The target is a DNA primase/polymerase bifunctional N-terminal domain-containing protein, or possibly one domain of it: MLYHISRTRCEVCGTYLGAAQAHGGSSRRYCSPACKQRAYRDRRAIPSELKTLHRWARADGKRPIQPSGLPASTTDPSTWSDYRDVQSGTGDGMGIMLGDGLACYDLDHCLGTDRLLELLGRVKEPVIWSEISMSGDGLHIFVRSTAPSYKRGGVEYYSHGRFIRMTGRRYRI

The starting binder is a nanobody, numbered sequentially along its chain: QVQLQESGGGLVQPGGSLRLSCAASGSLSDDAVLGWYRQPPGKQREWVATILYDGSTDYADSVKGRFAISRDNAKNTVYLQMNDLKPEDTAVYYCNAAAGRRNSWGQGTQVTVSS

This is the structural model for those sequences.
């Protein structure tokens, strides 16, 4: 009884999109501009895997600070905050402290170079999140890894004792 | 694959203005990062400006306050408005689109700032 419809409902709200365009309707994913905009924002959201960590700090440029304005230490968790507590406060942004399986590749000046594919190919670990760095032409790629930090060939990789200023500017890999 | 074509370069006096355009043809992902780069004579290509799909922008320090990047998603076109031009802005300007593991360049447009 139930016939096969390969794509019949809005990805956001589940509203029926209609079967009349079975051969011509393959590109329609959303019932409305509002649902399209919501899906767009959701795809760019920092994942809950990061948001649930107690590793957050406000930032003044790249310097970690507590929401109060007091310094935050990359090695003293008593100075760290929850994600909800860094959405406002002193400084000009927020970031996250690396460690305990949370690591980050810092790929400087990689967007718009002939090396982009080669540099991304060096990232072998499971990727949690990737975003455009403050410079506008680099990437921060967060991965699950405990491997030791290194700096080589235009790649910086950190697995502990480092604060990464985040931008929230998702780059899809 | 996307193809990019720059236009709007030329010769201008110091203090002048130019507007560069970059038209994209072919398939361009809605997550693509669009930007402008420049290569001064005898030097390496350097980043100038970036614009995301949501309109957020970033600039190299050397052009902040003088250059403005913008995009028209309906026309698949990115622009670079260049004001208060200086001799050190002389370069070939390249449009770039980065998406996933793919990086596409235009052929470039020459901007020359000379009295």
């Amino acid at each position: 009884m139930l016939y096969h419809i390969s794509r019949t409902r809005c990805e956001v709200c589940g509203t029926y999109l209609g079967a009349a365009q079975a051969h011509g309707g393959s590109s329609r994913r959303y019932c409305s501009p509002a649902c399209k905009q919501r899906a767009y924002r959701d795809r760019r959201a920092i994942p809950s895997e990061l948001k649930t960590l107690h590793r957050w700090a406000r930032a003044d440029g790249k310097r970690p600070i507590q929401p109060s304005g007091l310094p935050a230490s990359t090695t003293d968790p008593s100075t760290w905050s929850d994600y909800r507590d860094v959405q406002s406060g002193t400084g000009d942004g927020m970031g996250i402290m690396l460690g305990d399986g949370l690591a980050c590749y810092d790929l400087d000046h990689c967007l718009g170079t002939d090396r982009l594919l080669e540099l991304l190919g060096r990232v072998k670990e499971p990727v949690i999140w990737s975003e455009i760095s403050m410079s506008g032409d680099g990437l921060h790629i967060f991965v699950r890894s405990t491997a030791p930090s290194y700096k080589r060939g235009g790649v910086e990789y950190y697995s502990h004792g480092r604060f990464i200023r985040m931008t929230g500017r998702r780059y899809r890999i | 694959q996307v193809q990019l074509q720059e236009s709007g370069g030329g010769l201008v006096q110091p203090g002048g203005s130019l507007r560069l355009s970059c038209a994209a043809s072919g398939s361009l992902s809605d997550d693509a990062v669009l930007g402008w780069y420049r290569q001064p004579p005898g030097k390496q290509r350097e980043w100038v400006a970036t614009i995301l799909y949501d309109g957020s922008t970033d600039y190299a320090d050397s052009v902040k306050g003088r250059f403005a990047i913008s995009r028209d998603n309906a026309k698949n076109t990115v622009y670079l408005q260049m004001n208060d031009l200086k001799p050190e802005d002389t370069a070939v300007y390249y449009c770039n689109a980065a998406a996933g593991r793919r990086n596409s360049w235009g052929q470039g447009t020459q901007v020359t700032v000379s009295s």

Every structure and binding effect described here is a computed prediction, not a measurement.

In the binder's CDR2, Leu52 rests against target Ile132 and Arg169, while in CDR3, Asn103 touches target Leu116 and hydrogen-bonds to the Thr113 backbone. Is L52D/N103Q neutral for binding? No, it is predicted to help, and becomes the incumbent. Asp52 forms a salt bridge with Arg169, and the longer Gln103 adds a backbone bond to target Gly112. Either could explain the gain.

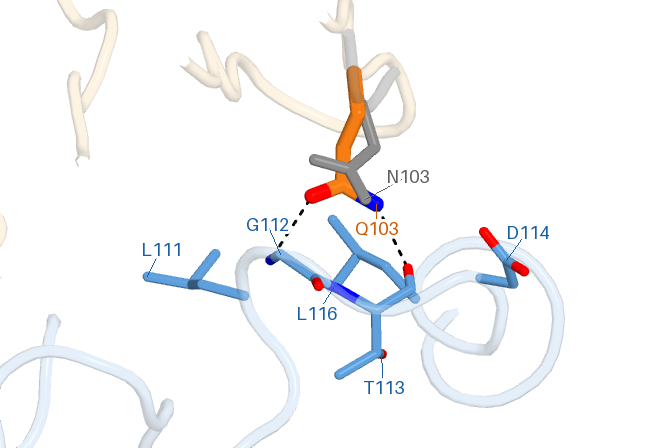
N103Q beside target Gly112, Thr113 and Leu116, with the old side chain gray, the new one orange and target residues blue. The close-ups each come from a single predicted structure, whose polar contacts are dashed; a bond that most other predictions lack is treated as absent in the text.

Binder Thr50 hydrogen-bonds to the backbone of target Gly136, and binder Ala98 grazes target Leu111 and Tyr171. Is T50L/A98V predicted to bind more strongly? No, far more weakly. No reliable pose emerges, so the contacts cannot say why.

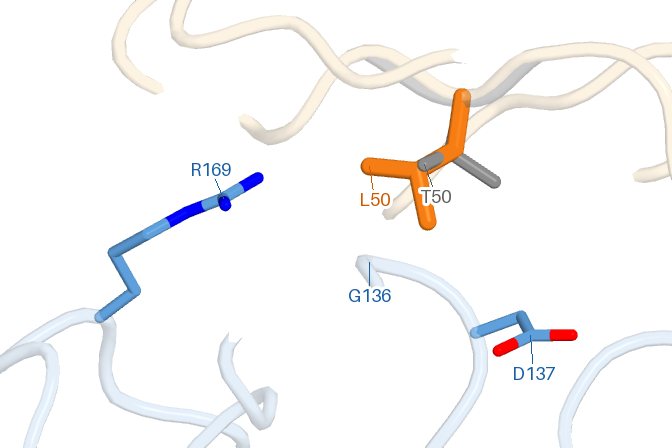
T50L, laid onto the earlier pose, near target Gly136, Asp137 and Arg169.

Binder Asp54 hydrogen-bonds to target Tyr40, binder Asp58 pairs with target Arg169, and binder Gly100 bonds through its backbone to target Tyr171. Would we expect D54P/D58E/G100R to bind less well than the incumbent? Yes, weaker binding is expected. Pro54 loses the hydrogen bond, and Glu58 keeps its salt bridge while Asp52's disappears. Arg100 also brings positive charge close to target Arg172, a plausible further cost.

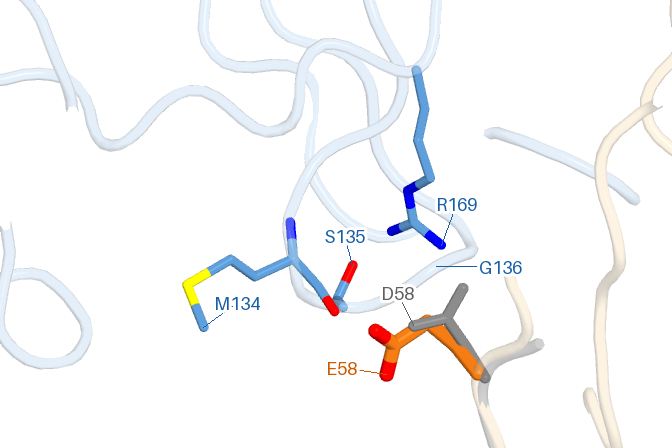
D58E near target Ser135, Gly136 and Arg169.

Binder Thr57 makes no lasting contact, while its neighbor Asp58 touches target Ser135 and Gly136 as well as Arg169. Which binds more strongly, T57A/D58S or the incumbent? The variant is predicted to, and takes over. Ala57 only brushes Arg169, but Ser58 and the backbone of binder Ser56 hydrogen-bond to it. With Asp52 already there, this arginine may not need a second acid.

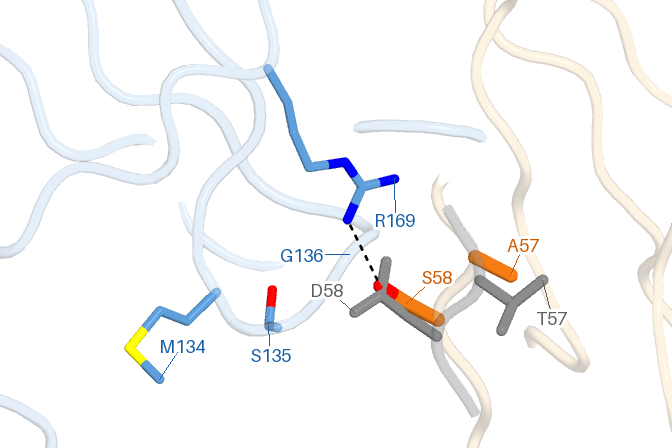
T57A/D58S near target Ser135, Gly136 and Arg169.

Binder Asp31, in CDR1, pairs with target Arg44, Thr50 still bonds to target Gly136, and binder Asn96 scarcely reaches target Gly112. Is D31W/T50L/N96Y a neutral change? No, it is predicted to be beneficial, and all three mutations carry forward. Trp31 finds no stable contact, Leu50 lies against target Asp137, and Tyr96 packs against Gly112 and bonds to its backbone, a likely contribution. Leu50 is acceptable here, which casts suspicion on Val98 in the earlier pair.

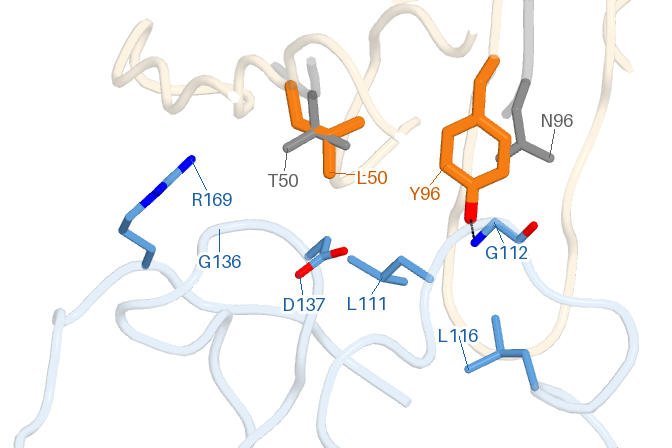
T50L/N96Y near target Gly112, Gly136 and Asp137.

Binder Gly100 makes backbone hydrogen bonds with target Tyr171 and Arg172. Does G100F bind more strongly? No, the prediction is weaker binding. The ring reaches target Leu120, Tyr171 and Ile173, but the Tyr171 bond goes, as do binder Arg101's contact with target Leu117 and Gln103's bond to Gly112. The added bulk probably disturbs the fit of CDR3.

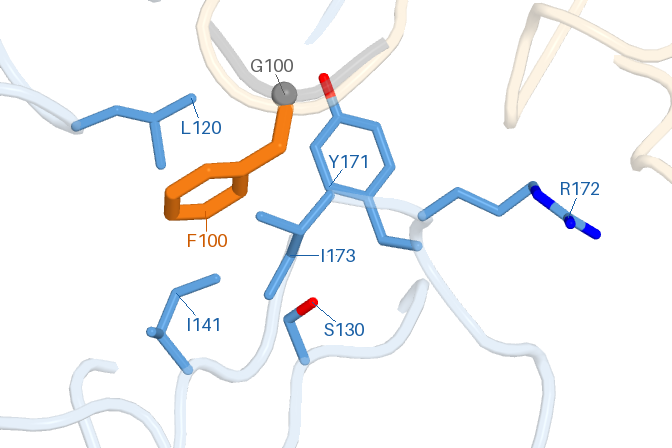
G100F near target Leu120, Tyr171, Arg172 and Ile173, with the old binder laid onto the new pose.

Binder Tyr96 holds target Gly112, and binder Ala99 lightly touches target Tyr171. Should we anticipate weaker binding from Y96L/A99E? Yes, much weaker binding is predicted. Glu99 gains a salt bridge to target Arg172, but Leu96 has no hydroxyl and hardly reaches Gly112. The new ion pair seems a poor exchange.

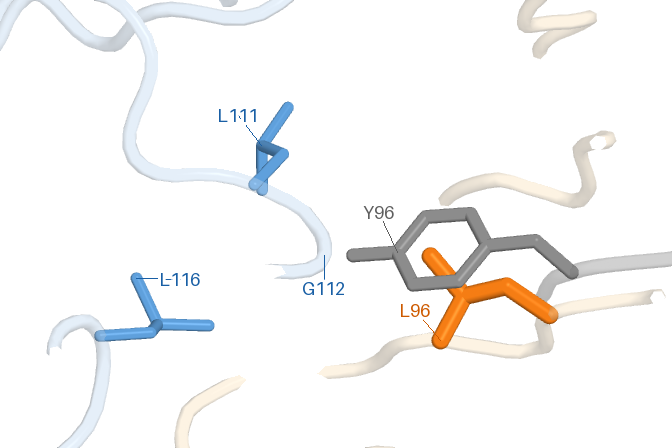
Y96L near target Leu111, Gly112 and Leu116.

Binder Ser56 bonds through its backbone to target Arg169, Tyr96 holds target Gly112, and binder Ala98 sits against target Tyr171. Which is stronger, S56G/Y96N/A98P or the incumbent? The incumbent, by a wide predicted margin. Gly56 keeps the backbone bond and Pro98 touches target Leu111 and Tyr171, but Asn96 nearly lets go of Gly112. That loss is a likely cause, though proline may also strain the loop.

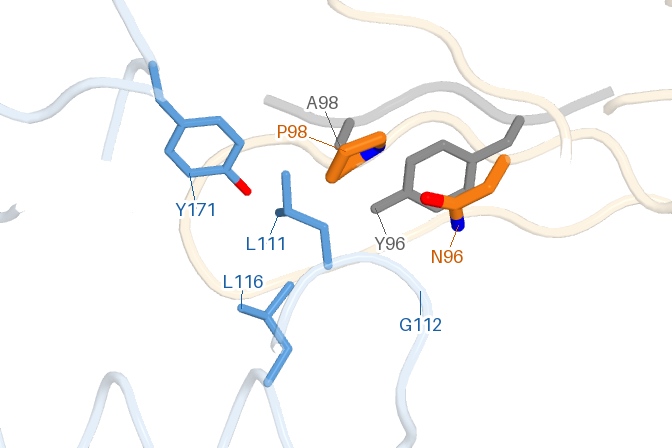
Y96N/A98P near target Leu111, Gly112 and Tyr171.

Binder Asp54 now leans on target Arg41, and Ala98 on target Tyr171. Is D54W/A98S neutral? Yes, predicted binding is about the same, and the incumbent stays. Trp54 lies against target Arg38, and Ser98 hydrogen-bonds to Tyr171. Position 54 seems to have room to spare, while serine keeps position 98 small.

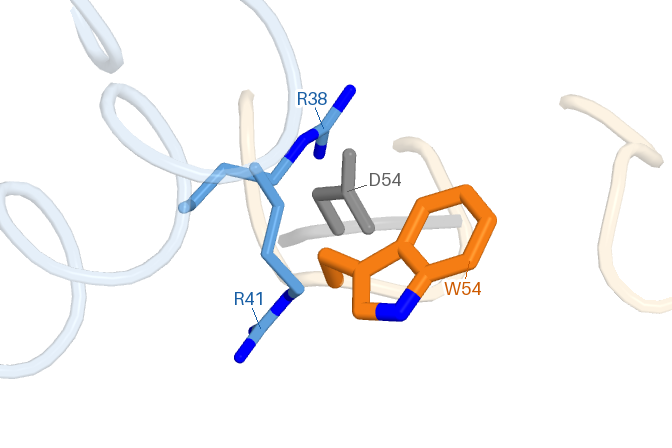
D54W near target Arg38 and Arg41, with the old binder laid onto the new pose.

Consider again the packing and hydrogen bond between binder Tyr96 and target Gly112. Is Y96D predicted to bind more strongly? No, far more weakly. Asp96 barely reaches Gly112, and binder Tyr37 loses its bond to the backbone of target Leu111. This lone mutation shows that the position matters, probably because tyrosine spans a gap that a short acid cannot.

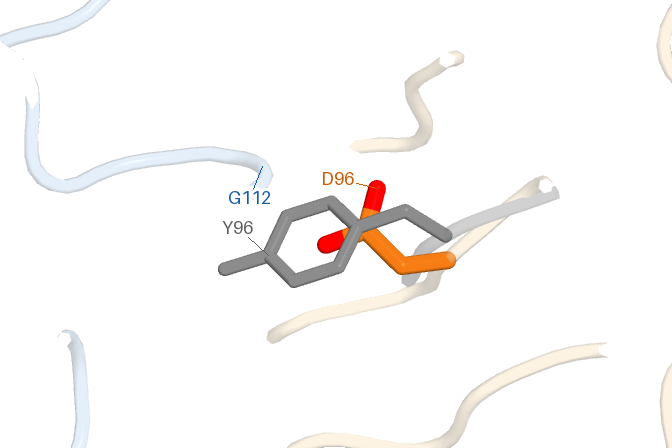
Y96D near target Gly112, with the old binder laid onto the new pose.

Binder Asp52 pairs with target Arg169, Asp54 touches target Arg41, and Ala98 touches target Tyr171. Would we expect D52S/D54N/A98L to bind less well? Yes, it is predicted to be weaker. The pose shifts: Ser52 bonds to the backbone of target Arg169 and Arg170, Asn54 to that of target Gly168, and Leu98 stays against Tyr171. The lost salt bridge or the extra bulk at 98 may be responsible.

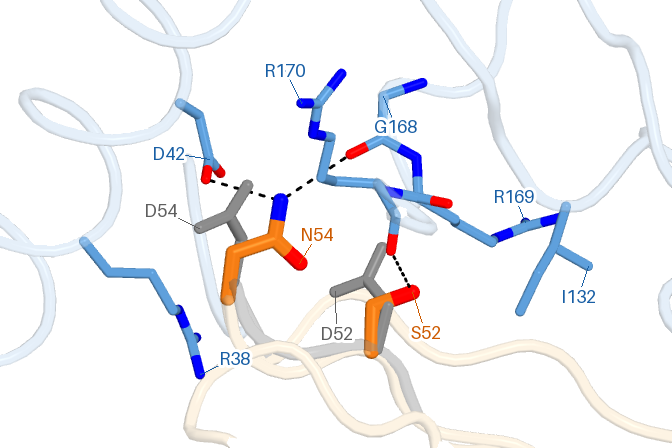
D52S/D54N near target Asp42, Gly168, Arg169 and Arg170, with the old binder laid onto the new pose.

In CDR3, Tyr96 holds target Gly112, Gly100 bonds to target Tyr171 and Arg172, and Arg101 lies across target Leu117 and Leu120. How does Y96H/G100D/R101H rank against the incumbent? Its predicted binding is far weaker. Asp100 and His101 preserve their predecessors' contacts, whereas His96 touches Gly112 without the hydrogen bond. That points tentatively to position 96.

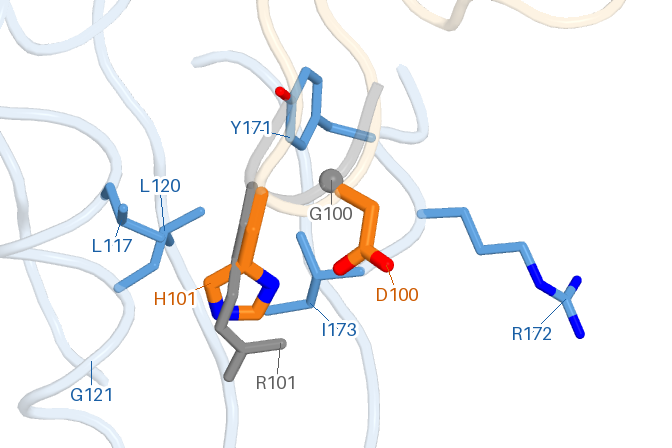
G100D/R101H near target Leu117, Leu120, Tyr171 and Arg172, with the old binder laid onto the new pose.

Binder Leu50 rests on target Asp137, and Asp54 on target Arg41. Is L50Q/D54N neutral? No, it is predicted to be very detrimental. Gln50 bonds to the backbone of target Gly136, and Asn54 to target Arg38 and Asp42, while Ser56 loses its bond to Arg169. The new hydrogen bonds may not repay the loss of leucine's packing.

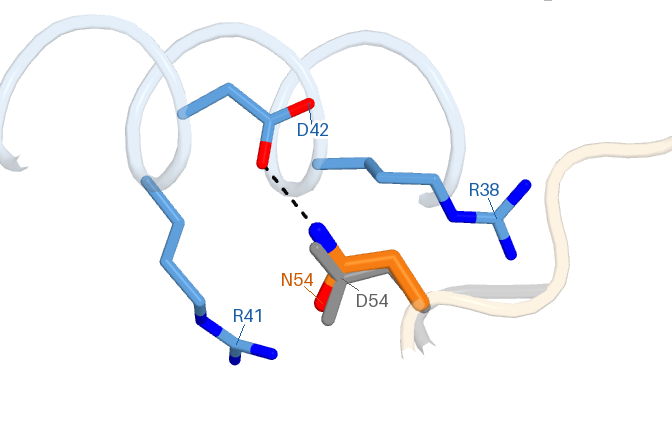
D54N near target Arg38, Arg41 and Asp42, with the old binder laid onto the new pose.

With binder Leu50 lying beside the acidic target Asp137, does L50K bind more strongly? No, it is predicted to bind far more weakly, and yields no trustworthy pose. Perhaps burying a long, charged side chain here costs more than any salt bridge could return.

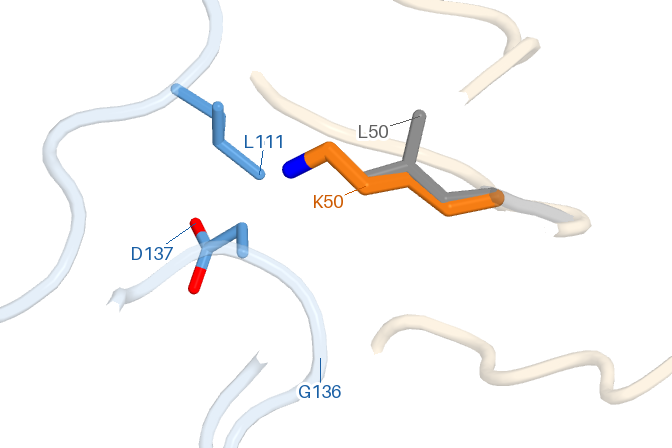
L50K, laid onto the earlier pose, near target Leu111, Gly136 and Asp137.

Binder Ala32 and Ala98 both touch target Tyr171, and binder Tyr53 meets target Tyr40. Should we anticipate weaker binding from A32I/Y53L/A98M? Yes, the predicted drop is large, and no dependable pose is found. Enlarging both alanines may crowd Tyr171, though losing the ring at 53 could also matter.

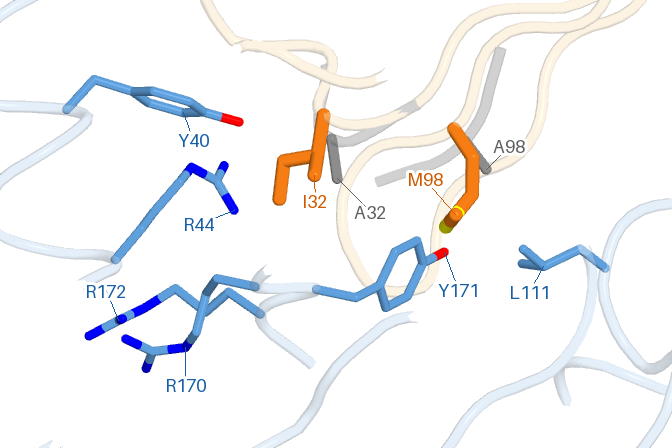
A32I/A98M, laid onto the earlier pose, near target Leu111, Tyr171 and Arg172.

Binder Ala99 only skims target Tyr171. Which binds more strongly, A99I or the incumbent? The variant is predicted to, and becomes the new incumbent. Ile99 still only skims Tyr171, so its own contacts do not explain the gain. The effect may be indirect, since binder Asp30 picks up contacts with target Tyr40, Arg43 and Arg44.

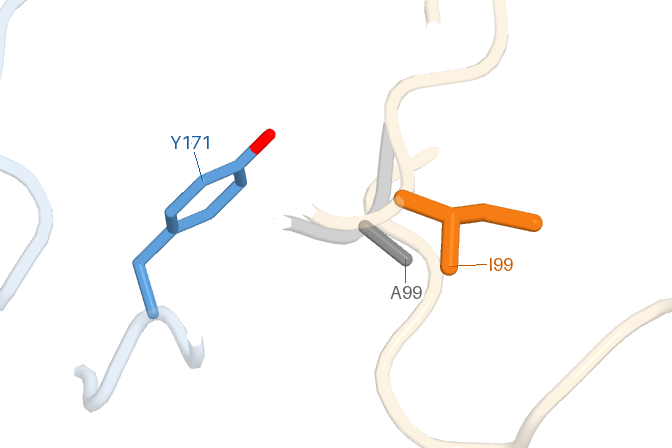
A99I near target Tyr171.

Binder Asp52 still pairs with target Arg169, and Tyr96 still bonds to target Gly112. Is D52L/Y96F neutral? No, it is predicted to do great harm. Leu52 touches Arg169, and Phe96 touches target Leu111 and Gly112, but the salt bridge and hydrogen bond are gone. Shape alone seems insufficient at one or both sites.

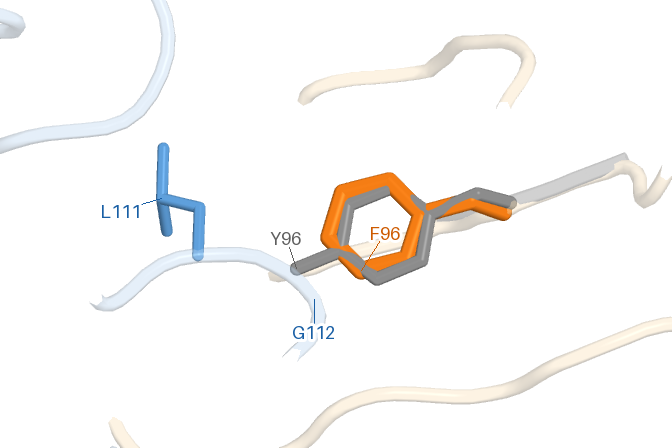
Y96F near target Leu111 and Gly112.

The best design overall carries D31W/T50L/L52D/T57A/D58S/N96Y/A99I/N103Q. It has a confidently modelled interface and is predicted to bind far better than the start: QVQLQESGGGLVQPGGSLRLSCAASGSLSDWAVLGWYRQPPGKQREWVALIDYDGSASYADSVKGRFAISRDNAKNTVYLQMNDLKPEDTAVYYCYAAIGRRQSWGQGTQVTVSS

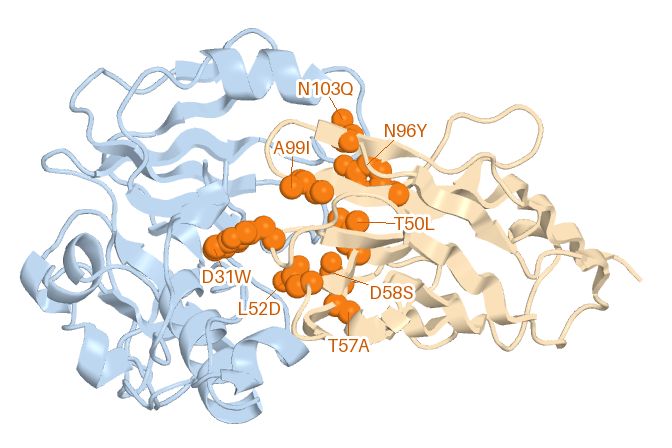
The final complex, with the target pale blue, the binder pale orange and the changed side chains as orange spheres.

So what does this target want? The predictions favor hydrogen bonds to the backbone of its Leu111–Thr113 loop, supplied by binder Tyr37, Gln103 and especially Tyr96, with Trp105 packed alongside. At the target's Ser135–Asp137 loop, they favor binder Trp47 and a nonpolar Leu50. Target Arg169 suits one acid, binder Asp52, supported by the small, polar Ser56 and Ser58.

Around target Tyr171, they favor binder Val33, a small residue at 98, glycine at 100 and, for less clear reasons, isoleucine at 99. Binder Arg101 covers target Leu117 and Leu120. The target's Tyr40–Arg44 helix meets the acidic Asp30 and the aromatic Trp31 and Tyr53 of the binder, though these positions are never tested alone.

The clearest things to avoid in the binder, each isolated by a single mutation, are aspartate at 96, lysine at 50 and phenylalanine at 100. Combined mutations also argue, less firmly, against any other replacement of Tyr96, removing the acid at 52 and adding bulk at 98.